# Mutations of a minibinder against a Pseudofrankia HTH domain protein

The target is an HTH araC/xylS-type domain-containing protein from Pseudofrankia.

Target sequence: MRYLLSLRMQRARTLLRDQQTTVAATAAQVGYQSDVAFTAAFRRETGSTPGTYRRAAAPSRGGGGRSLAT

Starting minibinder sequence: SQEERELAEAVRKLRYYIGRVKRDIAAARRAFRRGGDPRRILRKLRRAARTVSYMYGLVNRHPGVPDALQDRVEDVAYALGRLIERVERALAAQ

The predicted pose of the binder on its target:
Amino acid sequence: MRYLLSLRMQRARTLLRDQQTTVAATAAQVGYQSDVAFTAAFRRETGSTPGTYRRAAAPSRGGGGRSLAT
Amino acid sequence: SQEERELAEAVRKLRYYIGRVKRDIAAARRAFRRGGDPRRILRKLRRAARTVSYMYGLVNRHPGVPDALQDRVEDVAYALGRLIERVERALAAQ
């Protein structure tokens, strides 16, 4: 159980860093049926809520929402 | 403009639903402390969870929503999730 939780959270962090997946879509993709359950688990495991994590991973917003090419 | 009106409406809705979810959490906490039926408490909390999903939708569709208001949405989402977990554990212990 703990190993599966770690894999879910690692995948969730990757999806959120990419900026192309909403919090709700991330929750579903990593196997949560509830945004609320995902938010609680994510904050407990990482120290940040998914939205805060996503915003912290974003490029500077002062630049008008630029995206960086890979 | 239309975009400004839509943002203002989203902000008004977010403020309203944050308040409603907070009241639902407080009521569920009181019921849980008083030994209320965990199944009934969970039904109410899951309705509140659907409201939180709606709020996440608003935040996602409206990038102009202030960060502080987004943080408030996530604070209630976290509190709600923690309470659901507590009530679920109590139900499983029966």

All structures and binding effects reported here are computed predictions, not measurements.

(1) With R29K and R82E, the binder is predicted to outperform the starting design. Position 29 in helix 1 makes no lasting target contact before or after. In helix 3, R82 sits near the like-charged target R44, whereas E82 forms a salt bridge with it. Relieving that repulsion probably explains the gain, although binder A49 loses contact with target V36. This mutant becomes the template for further mutations.

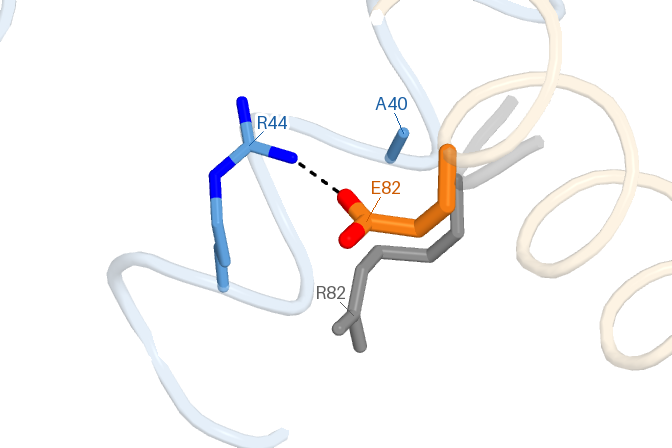
R82E beside target A40 and R44, with the old side chain gray, the new one orange and target residues blue. These views use one predicted model apiece and draw its polar contacts as dashes; the discussion ignores those that don't recur across predictions.

(2) Carrying V52A and E85G, the binder forms a much weaker predicted interaction than the template. In helix 2, alanine scarcely reaches target V36, against which valine packs. In helix 3, glycine gives up the salt bridge to target R44 and may loosen the helix. Either loss could be responsible.

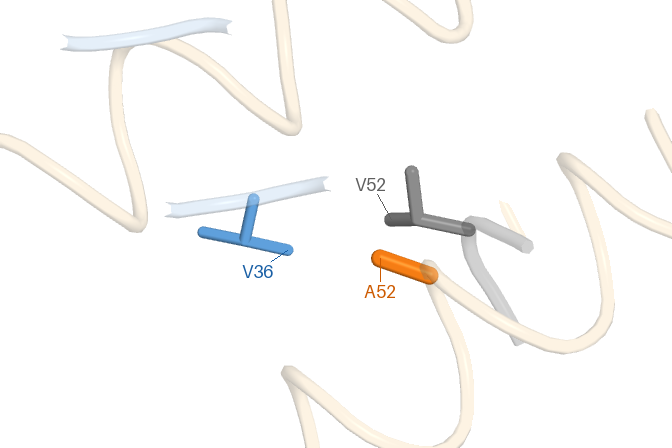
V52A beside target V36.

(3) S53R and Y56F modify helix 2, and predicted affinity falls. R53 only grazes target Q33 and D35, losing serine's hydrogen bond to D35. F56 still lies against target V23 and D35 but lacks the hydroxyl that bonds to target T39. Both positions appear to benefit from well-placed hydrogen bonds.

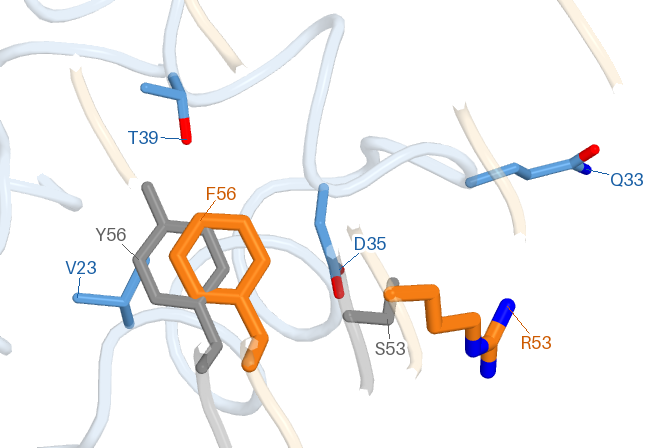
Y56F and S53R with target V23, Q33, D35 and T39.

(4) The mutant bearing N60S and Y78K falls far below the template in predicted binding, and no reliable complex emerges. In the template, N60 in helix 2 rests on target T22, and Y78 in helix 3 covers target A40 and R43. Serine may be too short, or lysine may be repelled by the nearby arginines.

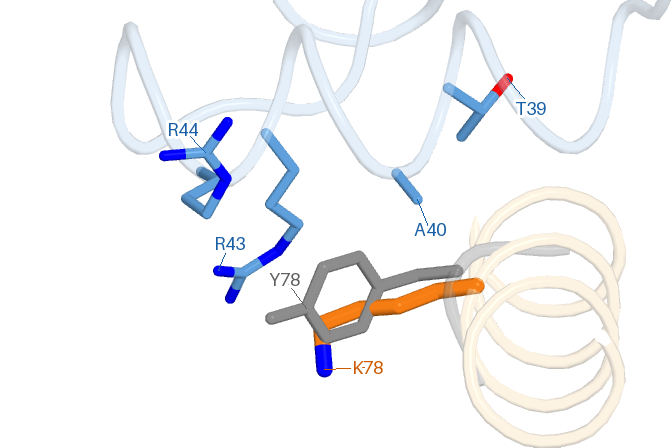
Y78K with target T39, A40, R43 and R44.

(5) For N60D and E82M, the predicted binding outlook is positive. D60 keeps the contact with target T22, and binder A49 returns to target V36. M82 merely brushes target A40 and R44, giving up the salt bridge, so the contacts do not readily explain the gain. Avoiding positive charge at 82 may matter more than pairing with R44. The template now includes both mutations.

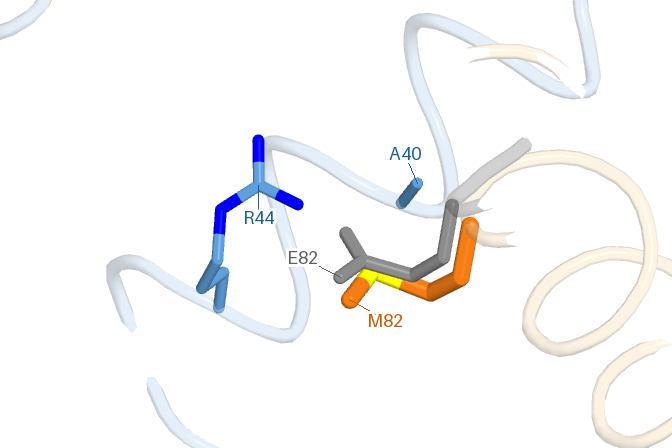
E82M beside target A40 and R44.

(6) With Y56M and A77L, the binder is expected to underperform the template severely, and its position on the target becomes uncertain. Methionine cannot reproduce tyrosine's hydrogen bond to target T39. A77 in helix 3 also lies against T39, where leucine may be too bulky.

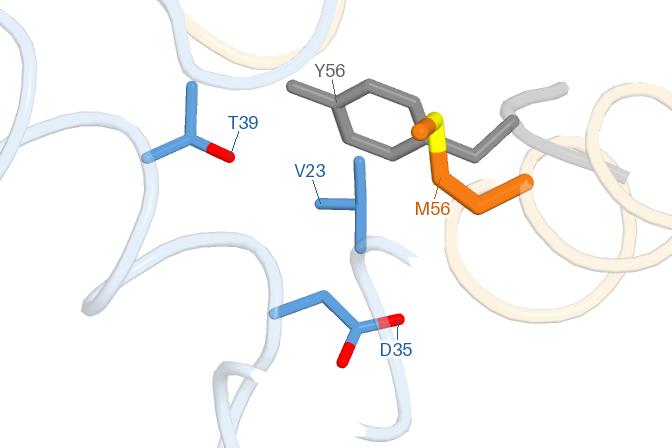
Y56M with target V23, D35 and T39.

(7) Carrying Y78F and G81D, the binder has a far weaker computed interaction, with no dependable binding mode. Phenylalanine retains the ring that covers target A40 and R43. G81 in helix 3 lightly touches target V36 and A40, so aspartate plausibly forces a charge into a cramped, nonpolar space.

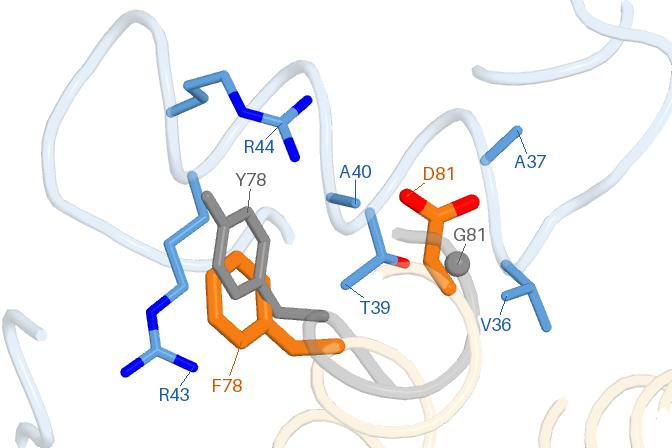
Y78F and G81D with target V36, A40, R43 and R44.

(8) When E74R and G81F are introduced, predicted affinity drops sharply and the complex is no longer modelled with confidence. E74 in helix 3 hydrogen-bonds to target T49 and T52 and to the backbone of G51 and T52. Arginine is poorly suited to replace that acceptor, and phenylalanine at 81 may crowd target V36 and A40.

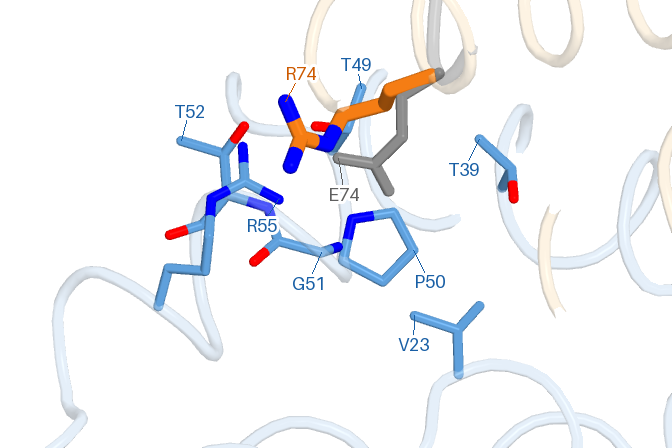
E74R, laid onto the earlier design's pose, with target T49, G51, T52 and R55.

(9) The mutant bearing Q2E and Q70Y roughly matches the template in predicted binding. Position 2 makes no sustained target contact. In helix 3, Y70 trades glutamine's hydrogen bond and packing with target R55 for packing on target G51. Binder D67 gains contact with R55 while E74 loses its packing on G51, so the changes may cancel. The template is retained.

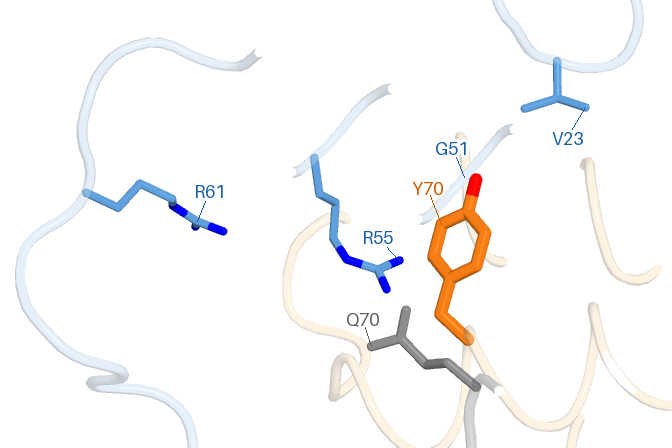
Q70Y with target V23, G51, R55 and R61.

(10) For D60E and Y78F, the predicted outlook is negative. E60 keeps its contact with target T22 and adds a hydrogen bond to the backbone of target V23, while F78 still covers target A40 and R43. These contacts leave the decline unexplained. Because the complex persists with F78, G81D is the likelier cause of the collapse in mutant 7.

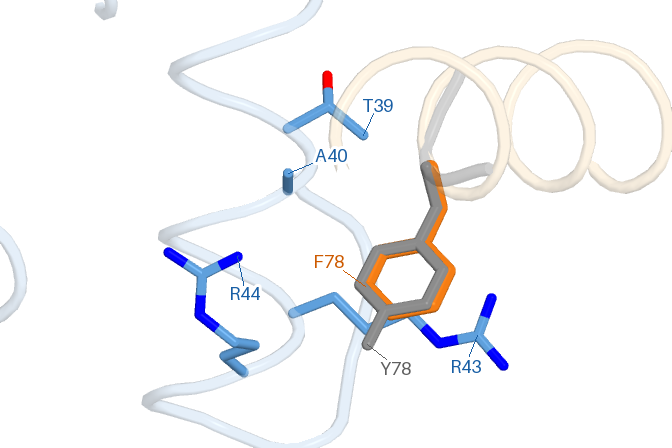
Y78F with target T39, A40, R43 and R44.

(11) With Y56R and Y78L, the binder is predicted to outperform the template. R56 preserves the packing on target V23 and the hydrogen bond to T39, and adds a salt bridge to D35. L78 lies against target R43 and T49, leaving A40. Binder D67 gains packing on target R55, whereas D71 and E74 lose hydrogen bonds to target T52, and D75 loses its salt bridge to target R43. Charge pairing with D35 is an attractive explanation, though leucine may contribute. Both mutations enter the template.

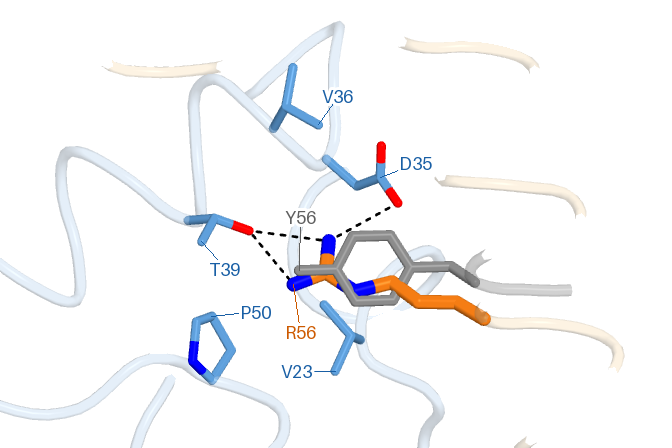
Y56R with target V23, D35, V36, T39 and P50.

(12) Carrying R56Q and D71P, the binder interacts far more weakly in the prediction. Q56 only skims target D35 and loses target V23 and T39. P71 forfeits the salt bridge to target R55 and may distort helix 3. Binder L78 shifts from target T49 to A40, and E74 regains the backbone of target T52, but these changes evidently do not compensate.

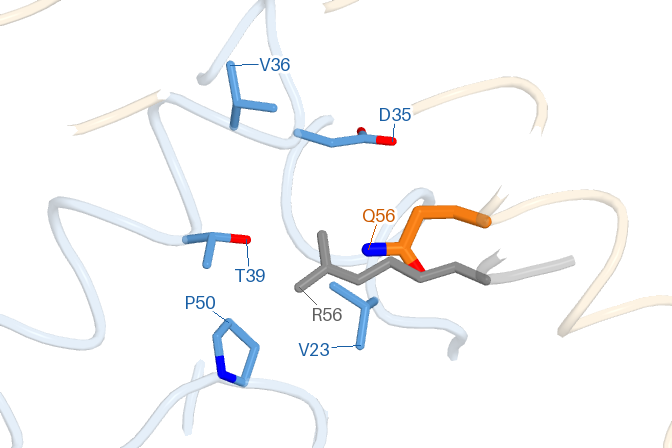
R56Q with target V23, D35, V36, T39 and P50.

(13) A49R and L80F alter helices 2 and 3, and expected affinity falls steeply, leaving no credible docked arrangement. In the template, A49 sits against target V36 and L80 just reaches it. A charged arginine seems ill suited to that nonpolar contact, and phenylalanine may overfill the space between the helices.

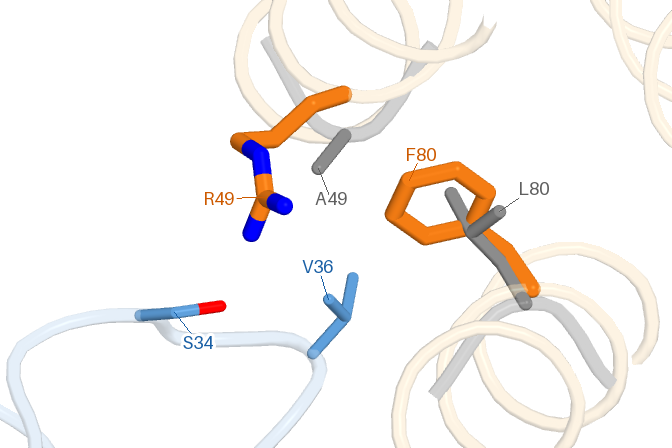
A49R and L80F, laid onto the earlier design's pose, with target S34 and V36.

(14) The mutant bearing S53A and E74M lies far behind the template in predicted binding and cannot be placed reliably. Alanine removes the hydroxyl that bonds to target D35, and methionine removes the carboxylate that bonds to target T49 and the G51 backbone. Together with mutants 3 and 8, this suggests that these polar contacts help position the binder, though neither is tested alone.

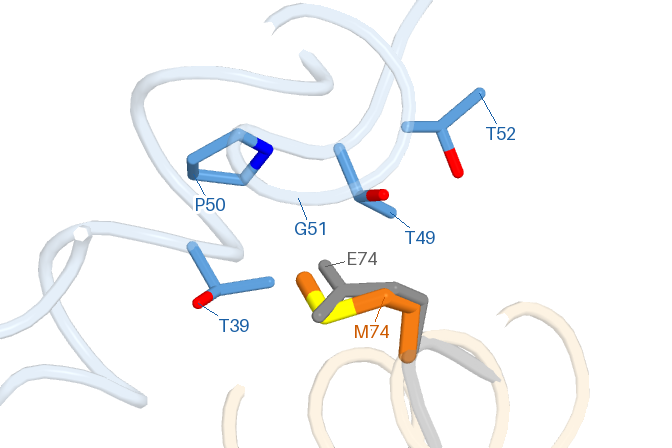
E74M, laid onto the earlier design's pose, with target T49, P50, G51 and T52.

(15) For A49L and V52P, the predicted outlook is strongly negative. Both new residues still pack against target V36, so lost contacts do not account for the result. Proline lacks a backbone amide hydrogen and probably strains helix 2, although leucine's bulk may also matter.

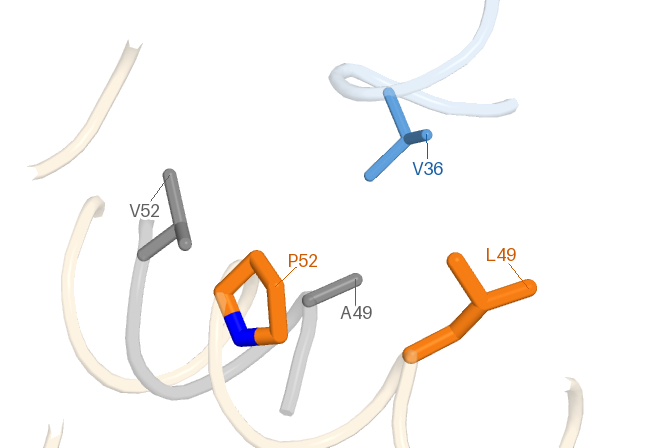
A49L and V52P beside target V36.

(16) With D67W and D71W, the binder is expected to underperform the template. Each aspartate in helix 3 forms a salt bridge with target R55. W67 instead lies against target R55 and R61, and W71 makes only slight contact with target T52. Aromatic packing seems an inadequate replacement for charge pairing here.

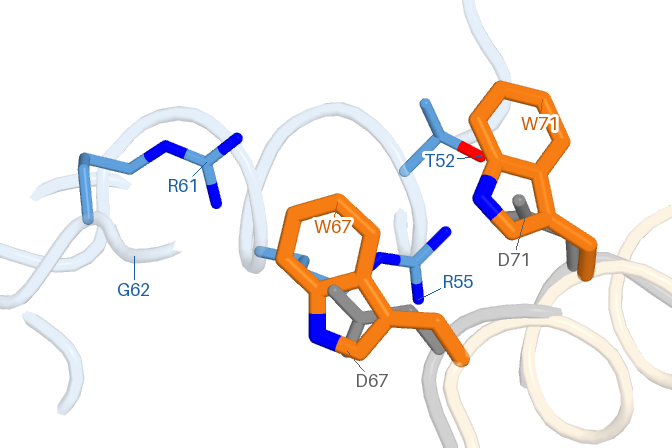
D67W and D71W with target T52, R55 and R61.

(17) Carrying P63W and G81E, the binder has a much weaker predicted interaction and no well-defined placement. P63 lies in a loop without persistent target contact, though replacing it could alter the turn. Glutamate at 81, like aspartate and phenylalanine before it, accompanies loss of the modelled complex, suggesting little room beside target V36 and A40.

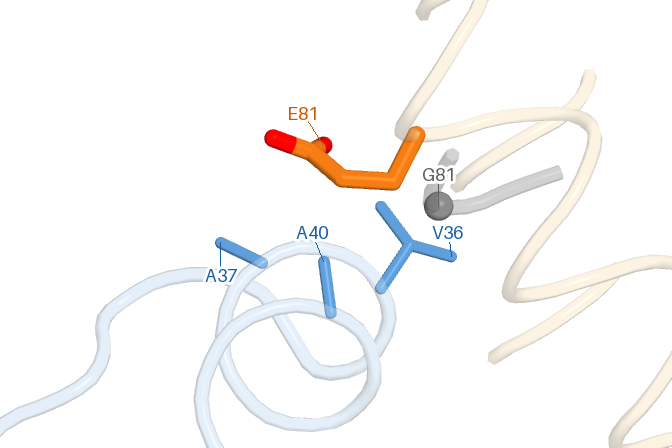
G81E with target V36, A37 and A40.

The best design is mutant 11, which carries R29K, Y56R, N60D, Y78L and R82M relative to the start. It is predicted to bind far better than the starting design, through a confidently modelled interface.

Final sequence: SQEERELAEAVRKLRYYIGRVKRDIAAAKRAFRRGGDPRRILRKLRRAARTVSYMRGLVDRHPGVPDALQDRVEDVALALGMLIERVERALAAQ

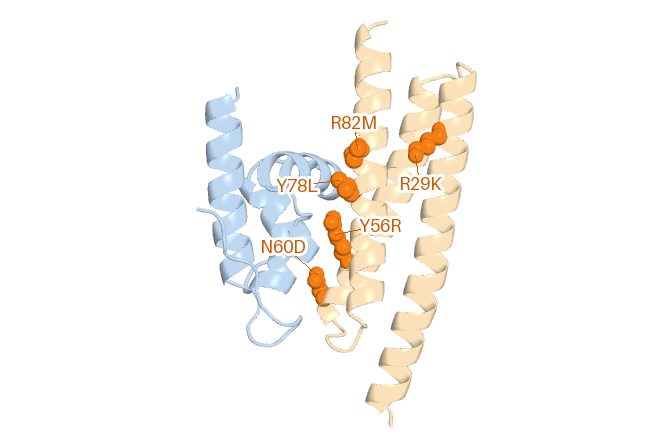
The final complex, with the target pale blue, the binder pale orange and side chains that differ from the start as orange spheres.

The predictions favor a binder whose helices 2 and 3 combine close nonpolar packing with complementary charges. On helix 2, the compact A49 and V52 fit against target V36, and S53 hydrogen-bonds to target D35. Position 56 suits a long hydrogen-bond donor, preferably arginine, that reaches target V23, D35 and T39. Aspartate at 60 rests on target T22.

On helix 3, the predictions favor acidic residues at 67 and 71 for target R55, glutamate at 74 for target T49 and the G51 backbone, and glutamate at 85 for target R44. Position 78 suits an uncharged side chain such as leucine against target R43. Position 70 appears more tolerant, and position 82 accepts glutamate or methionine.

The predictions disfavor added bulk at 49, 77, 80 and especially 81, positive charge facing target R43 or R44, proline within the binding helices, and loss of the polar contacts at 53, 56 and 74. Because every mutant changes a pair of residues, these preferences for individual positions remain inferences.